Designing a minibinder for an SMI1/KNR4 family protein

How does a small helical protein take hold of a surface where negative charges lie among aromatic rings and exposed loop backbone? Covering nonpolar groups is generally favorable, but each polar group pulled away from water needs a new partner. That is the problem posed by this site on an SMI1/KNR4 family protein from Bacteroidota.

Target sequence: MNIEEALNEILEELVGDSTPKPSVPFSKGIPTLKKNFYRSLSPMLKSRFEKFGGWEESTHGDWLDITEMESFWESHIADERLSGIVTNVNSSINNWQNDAGSIFNDKRISVFAGSKYTYERIYLVWFDCIEEPELWVYDTNGEARYKDLLSYLESYINDDLTAFNKKWKLGEYH

The binder has 68 residues and meets the site with two helices.

Starting binder sequence: MVSPSERKIRIIKRIRRYAEQFENLAGRFSKILDSGNTSKKAIEELEFLAMELRQTIKKILRALKKLQ

A model of the two together, with the target as the first chain:
């Protein structure tokens, strides 16, 4: 399965309860937690961000568009949903030393998804000399790490609970 | 490429995982209630757990619709 097929499959699986918003322009790349620091779009992430923008109540939390990801730099966020997402993600980072946002430098973390109502979140974790970032995914059952976006989507589409719970899908951060 | 019956089996497995999440959240909720802790922090945690339970139920309902 390629990234375009995986994105189409996940969209088809989740349609009916929520739909993604149209994509938004992105010329600088993918925002990190470091203010004004962007990472280059990988081929898989280019496909994701060209296909659609924000997607409320997607796989794990709300998938964020580029503009929403930049909100992590702001002191005041007028949109109540986005403010709640930022609050919950920052709470996890500030209060749990094993959170990816606590472990890695802010230049290496992008928030791909978060939730106003839960601690569900997905980080993109950027490693040197590796084109695709890893996905570190959190829910009430803990943490799962995926080599790239496609690996995450294939695991989700196939409902493979073993793969979801196995850290062998993880890139070692060293 | 997955057969219709195999897809239904996978959806049922996903519902089972959500049911386990519900059980864990409800257990944490009950534990706080049993402690007798009524501090502002404890109330805030109860409220957050209630919101997580609500989202878990929504995921179950979404998955159940796909079995129909």
């Amino acid at each position: 399965m390629n990234i375009e097929e995986a994105l189409n499959e996940i969209l088809e699986e989740l349609v009916g309860d929520s739909t993604p918003k149209p994509s938004v322009p992105f010329s600088k790349g993918i925002p990190t937690l470091k203010k004004n620091f962007y990472r280059s779009l990988s081929p898989m992430l280019k496909s994701r961000f060209e296909k659609f923008g924000g997607w409320e109540e997607s796989t794990h939390g709300d998938w964020l568009d580029i503009t929403e990801m930049e909100s992590f730099w702001e002191s005041h966020i007028a949109d109540e949903r986005l403010s709640g997402i930022v609050t919950n993600v920052n709470s996890s980072i500030n209060n749990w030393q094993n959170d990816a946002g606590s472990i890695f430098n802010d230049k290496r973390i992008s928030v791909f998804a978060g939730s106003k109502y839960t601690y569900e979140r997905i980080y993109l974790v950027w490693f040197d000399c590796i084109e695709e970032p890893e996905l570190w995914v959190y829910d009430t059952n803990g943490e799962a790490r995926y080599k790239d976006l496609l690996s995450y989507l294939e695991s989700y589409i196939n409902d493979d609970l073993t793969a979801f719970n196995k850290k062998w899908k993880l890139g070692e951060y060293h | 490429m997955v057969s219709p019956s195999e897809r239904k089996i996978r959806i049922i497995k996903r519902i089972r995982r959500y049911a386990e999440q519900f059980e864990n959240l409800a257990g944490r909720f009950s534990k706080i209630l049993d402690s007798g802790n009524t501090s502002k922090k404890a109330i805030e945690e109860l409220e957050f757990l209630a919101m997580e339970l609500r989202q878990t139920i929504k995921k179950i309902l979404r998955a159940l619709k796909k079995l129909q």

All structures and outcomes here come from computational predictions evaluated at the interface, and none is measured. Each round mutates the baseline, meaning the best design so far, and mutations always refer to the binder.

1. Does the variant with R14E and F48Y outperform the baseline at binding? No, it is predicted to underperform. On the binder's first helix, R14 forms a salt bridge with target E13, rests against target Y156 and hydrogen-bonds to its backbone. On the second helix, F48 lies against target N88, Y117, T118 and Y119. The variant cannot be placed reliably, so its contacts are unknown. Glutamate near an acidic residue may be repelled, but neither mutation is tested alone.

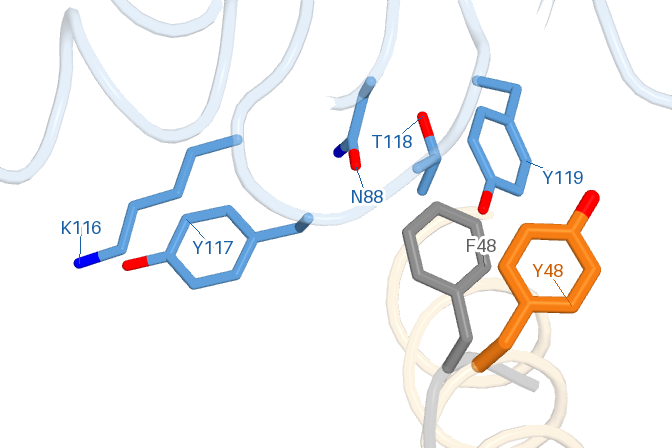
F48Y is shown by target N88 and K116 through Y119, with the old side chain gray, the new one orange and the target's residues blue. Throughout, dashed lines are the polar contacts of just the one model drawn; the discussion ignores those that don't recur across predictions.

2. Compared with the baseline, do Q21M and Q55V improve binding? Yes, predicted binding improves, and both are carried forward. On the first helix, position 21 trades a hydrogen bond to target D139 for methionine packing against target N141. On the second, valine keeps the glutamine's contact with target T118 but not Y117. The binder also shifts: its R54 and K66 gain salt bridges to target E57 and E13 respectively, and its R7 bonds to the backbone of target I157, while its R14 and R17 lose bridges to target E13 and D139. Nonpolar side chains may suit these loops, though the credit cannot be divided between the mutations.

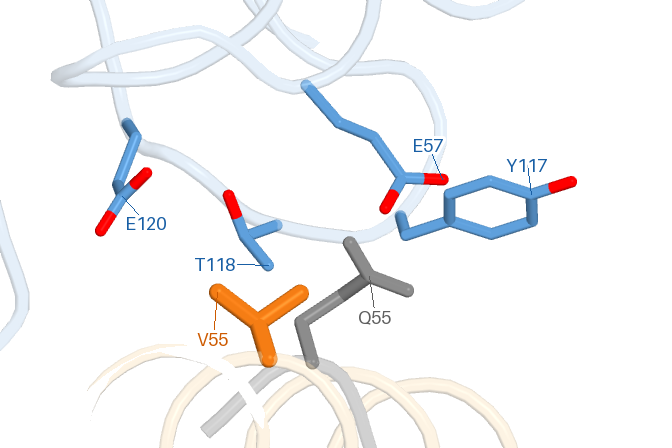
Q55V is shown with target E57, Y117, T118 and E120.

3. True or false: L25F makes this a weaker binder? True, it is predicted to become weaker, so leucine stays. Both side chains reach from the first helix to target T140, and the contacts do not explain the difference.

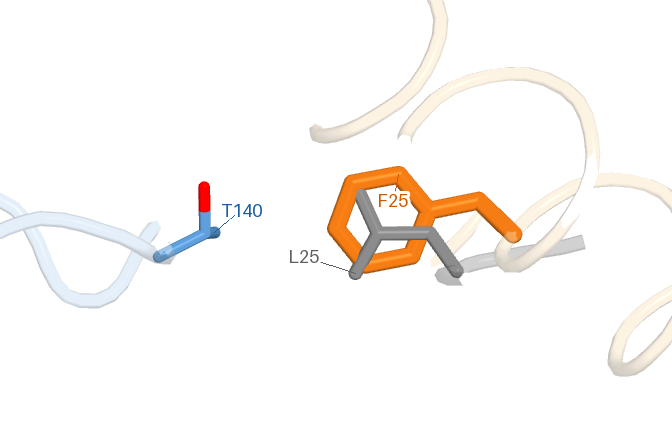
L25F is shown beside target T140.

4. Is K66N predicted to strengthen or weaken binding? It is predicted to weaken it. Near the end of the second helix, K66 lies along target E13 and forms salt bridges with target E13 and D159. The variant has no dependable modelled position, but a short, neutral asparagine presumably cannot replace those charge pairs.

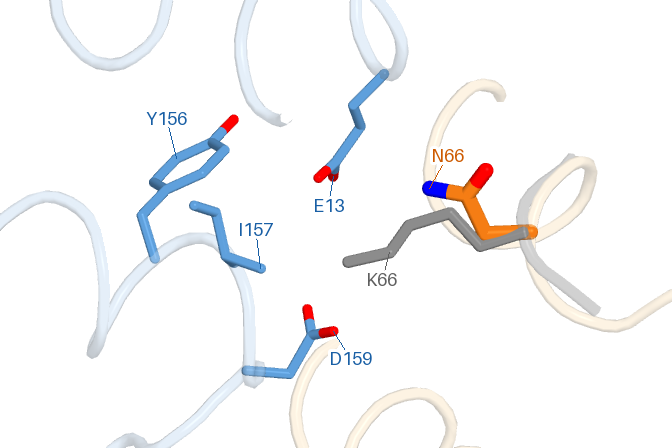
K66N, overlaid on the earlier design's pose, is shown with target E13, Y156, I157 and D159.

5. In which direction, if any, does F48I move binding? Downward: computed binding deteriorates. Phenylalanine spans target Y117, T118 and Y119, whereas isoleucine reaches only Y119. Binder R7 and R17 also lose their contacts with target I157 and N141. Hydrophobicity alone seems insufficient here, probably because a broad ring covers more of the loop.

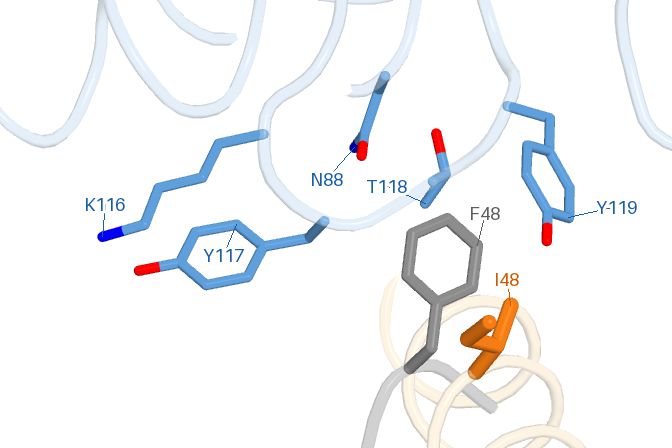
F48I is shown with target N88 and K116 through Y119.

6. Does M21N lose or gain affinity relative to the baseline? It is expected to lose affinity. Asparagine hydrogen-bonds to target N141 where methionine packed against it, and binder R7 and R62 lose their bonds to the backbone of target I157 and E57. A new hydrogen bond may bring little when both partners must give up water to make it.

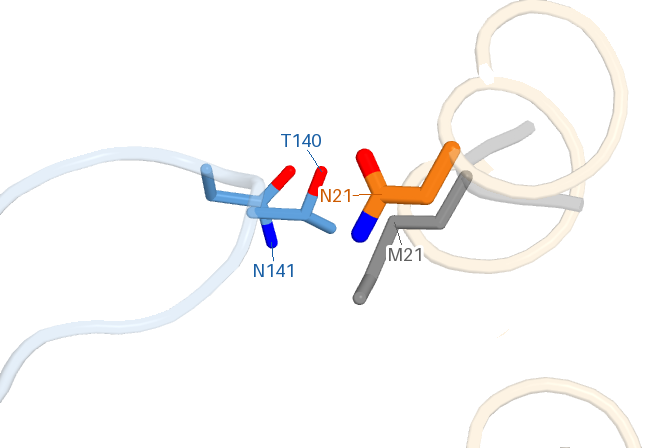
M21N is shown with target T140 and N141.

7. Does the variant with R54E and V55Y outperform the baseline? No, it underperforms in the prediction. On the second helix, position 54 loses its salt bridge to target E57 and finds no lasting partner. Tyrosine at 55 touches target E57 and Y117 as well as T118, the valine's partner. The binder shifts, pairing its R7 with target E12 and E13 and its R10 with target E9, but parting its R14 from target D159. The charge reversal, the added bulk or both could be responsible.

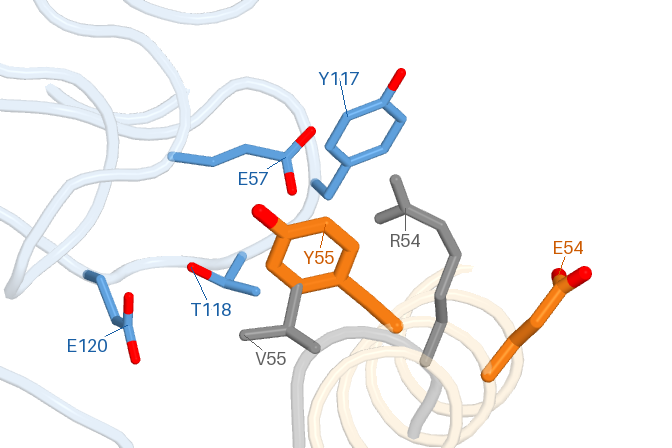
R54E and V55Y are shown with target E57, Y117, T118 and E120.

8. Set against the baseline, does F48P improve binding? No, modelled binding declines. The ring's spread across target Y117, T118 and Y119 shrinks to a glancing contact with Y117. As with isoleucine, lost coverage is the likely cause, and proline may also strain the helix.

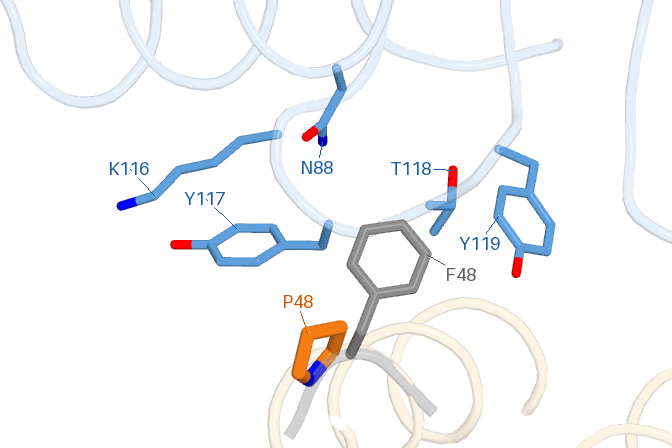
F48P is shown with target N88 and K116 through Y119.

9. True or false: R17Y weakens binding? False, predicted binding becomes far stronger, and this variant is the new baseline. The first-helix arginine was resting against target N141 without a salt bridge. Tyrosine hydrogen-bonds to target D139 and presses against both D139 and L161. Binder M21 adds contacts with target D139 and T140, and binder K59 bonds to the backbone of target T59, although binder R7 releases target I157. Tyrosine seems to match this mixed patch, offering a ring to the leucine and a hydroxyl to the aspartate.

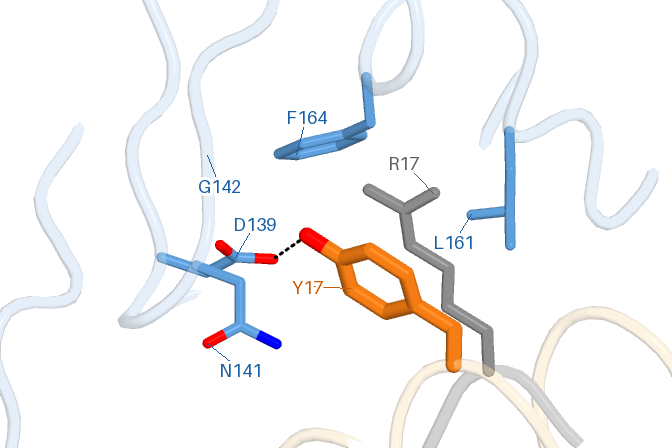
R17Y is shown with target D139, N141, G142, L161 and F164.

10. Is K66F expected to strengthen or weaken binding? It is expected to weaken it greatly. Phenylalanine still lies against target E13 but cannot form lysine's salt bridges to target E13 and D159. Nearby, target D17 exchanges binder K58 for binder K65 as a partner. Packing apparently cannot stand in for charge at position 66.

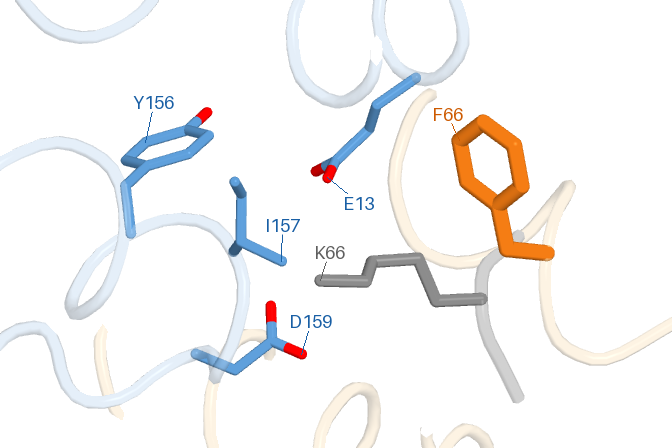
K66F is shown with target E13, Y156, I157 and D159.

11. Which way does binding move with Y17R and M51T together? Sharply downward, according to the prediction. Arginine at 17 still touches target L161 but gives up tyrosine's hydrogen bond and packing with target D139. On the second helix, threonine at 51 keeps methionine's contact with target Y117 and adds a bond to its backbone. Binder E52 and K58 lose their links to target T140 and D17. Round 9 makes the loss of tyrosine the likely cause, and this pairing says little about threonine itself.

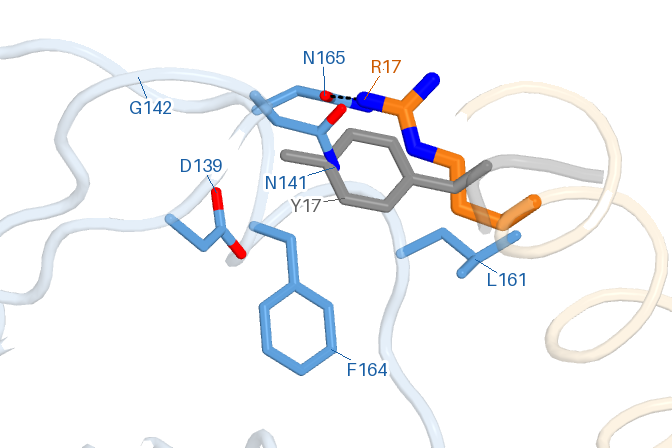
Y17R is shown with target D139, N141, L161 and F164.

12. Does the variant with M51V and R62E lose or gain affinity? It loses a great deal of predicted affinity. Valine at 51 contacts target Y117, as methionine does. Farther along the second helix, R62 lies against target L14 and D17, forms a salt bridge with that aspartate and bonds to the backbone of target E57 and S58. Glutamate replaces all this with a negative charge close to target D17, and binder R10 loses its bond to the backbone of target N158. Repulsion is a plausible explanation, though neither mutation is isolated.

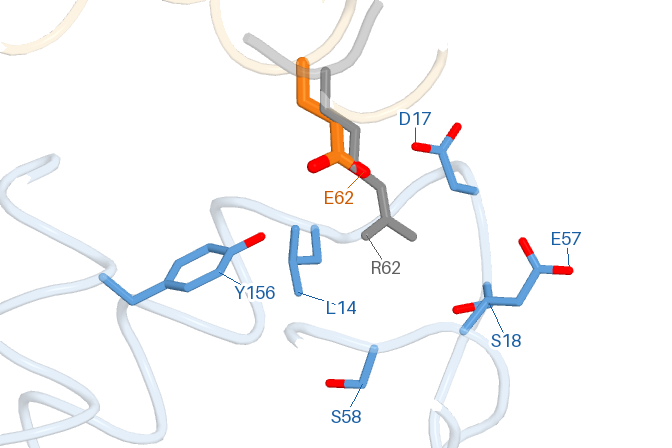
R62E is shown with target L14, D17, E57 and S58.

13. Does M51T alone outperform the baseline? Yes, it is predicted to outperform it, and the mutation is kept. Like methionine, threonine sits against target Y117, but it also hydrogen-bonds to that residue's backbone. Its small side chain appears to satisfy an exposed polar group on the loop while preserving the packing. In round 11, then, Y17R probably masks a useful change.

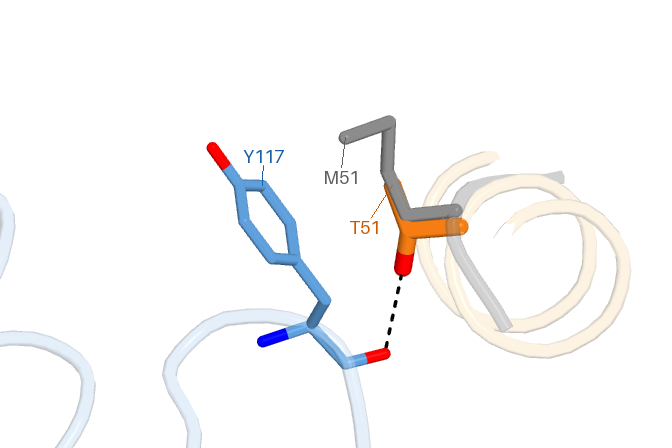
M51T is shown beside target Y117.

14. Compared with the baseline, does K66Y improve binding? No, computed binding declines steeply. Tyrosine rests on target E13 and bonds to its backbone, but lysine's salt bridges to target E13 and D159 disappear. Binder R10 moves its backbone-directed bond from target N158 to I157, and binder R54 and R62 lose their links to target E57 and S58. A neutral hydrogen bond seems a poor substitute for the charge pairs.

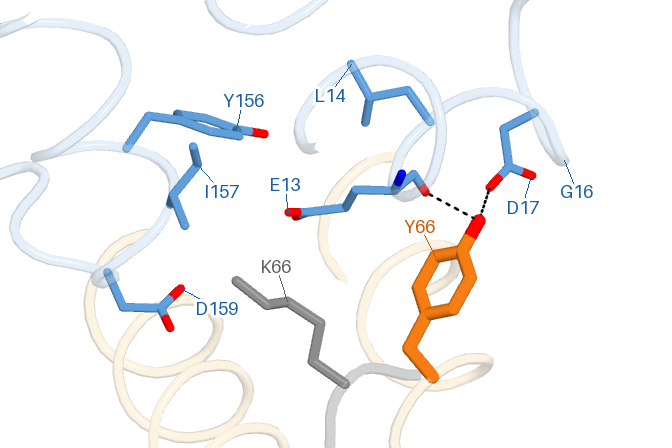
K66Y is shown with target E13, D17, Y156, I157 and D159.

15. True or false: I11Y makes this a weaker binder? True, it is predicted to become much weaker. On the first helix, isoleucine sits against target D159, whereas tyrosine only grazes target E13. Binder R14 gains a salt bridge to target E13 but leaves target L161, and binder R10 and R54 lose their bonds to target N158 and E57. The larger ring may not fit isoleucine's place, unsettling other contacts.

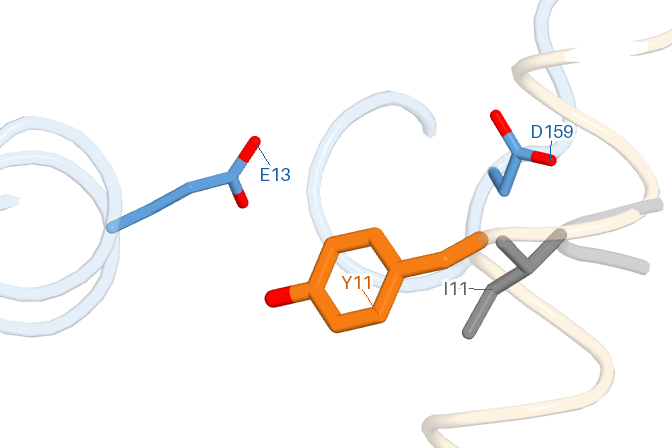
I11Y is shown with target E13 and D159.

16. Is K66Q predicted to strengthen or weaken binding? It is predicted to weaken it severely. Glutamine merely brushes target E13, with none of lysine's bridges to target E13 and D159. Binder E20 gains contact with target N141, but binder R10, R54 and R62 lose bonds to target N158, E57 and S58 respectively. Even a flexible, polar replacement falls short, which again points to the missing positive charge.

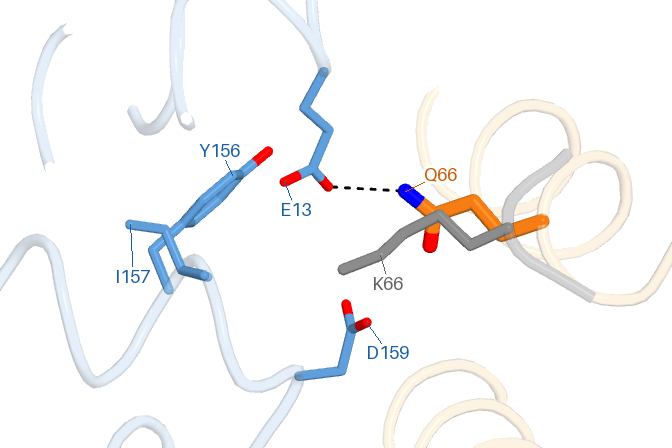
K66Q is shown with target E13, Y156, I157 and D159.

The best design overall comes from round 13 and carries R17Y, Q21M, M51T and Q55V. It is predicted to bind far better than the starting design, and its interface is modelled with confidence.

Final binder sequence: MVSPSERKIRIIKRIRYYAEMFENLAGRFSKILDSGNTSKKAIEELEFLATELRVTIKKILRALKKLQ

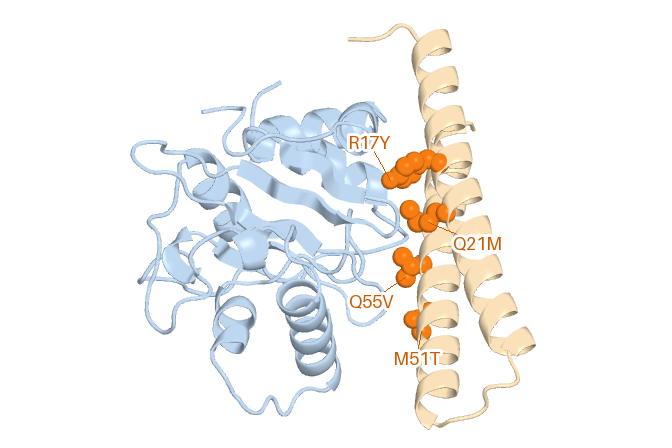
The whole final complex is shown with the target pale blue, the binder pale orange and the side chains that differ from the start as orange spheres.

What does this target want from a binder? On the first helix, the predictions favor tyrosine at 17, bonding to target D139 and lying against target N141, L161 and F164. They also favor nonaromatic, nonpolar side chains around it: isoleucine at 11, methionine at 21 and leucine at 25. On the second helix, they favor phenylalanine at 48 to cover target Y117 through Y119, and threonine at 51 to bond to that loop's backbone. Valine at 55 belongs to the favored design but is never tested alone.

Around this packing, the predictions favor positive side chains facing the target's acids. The clearest case is binder K66, paired with target E13 and D159, where every neutral replacement tried fares worse. Binder R14, R54 and R62 pair with target D159, E57 and D17 respectively, though the evidence for them comes from combined mutations. The predictions argue against placing glutamate at those positions, removing the charge at 66, giving up the ring at 17 or 48, and introducing a bulky ring at 11 or 25.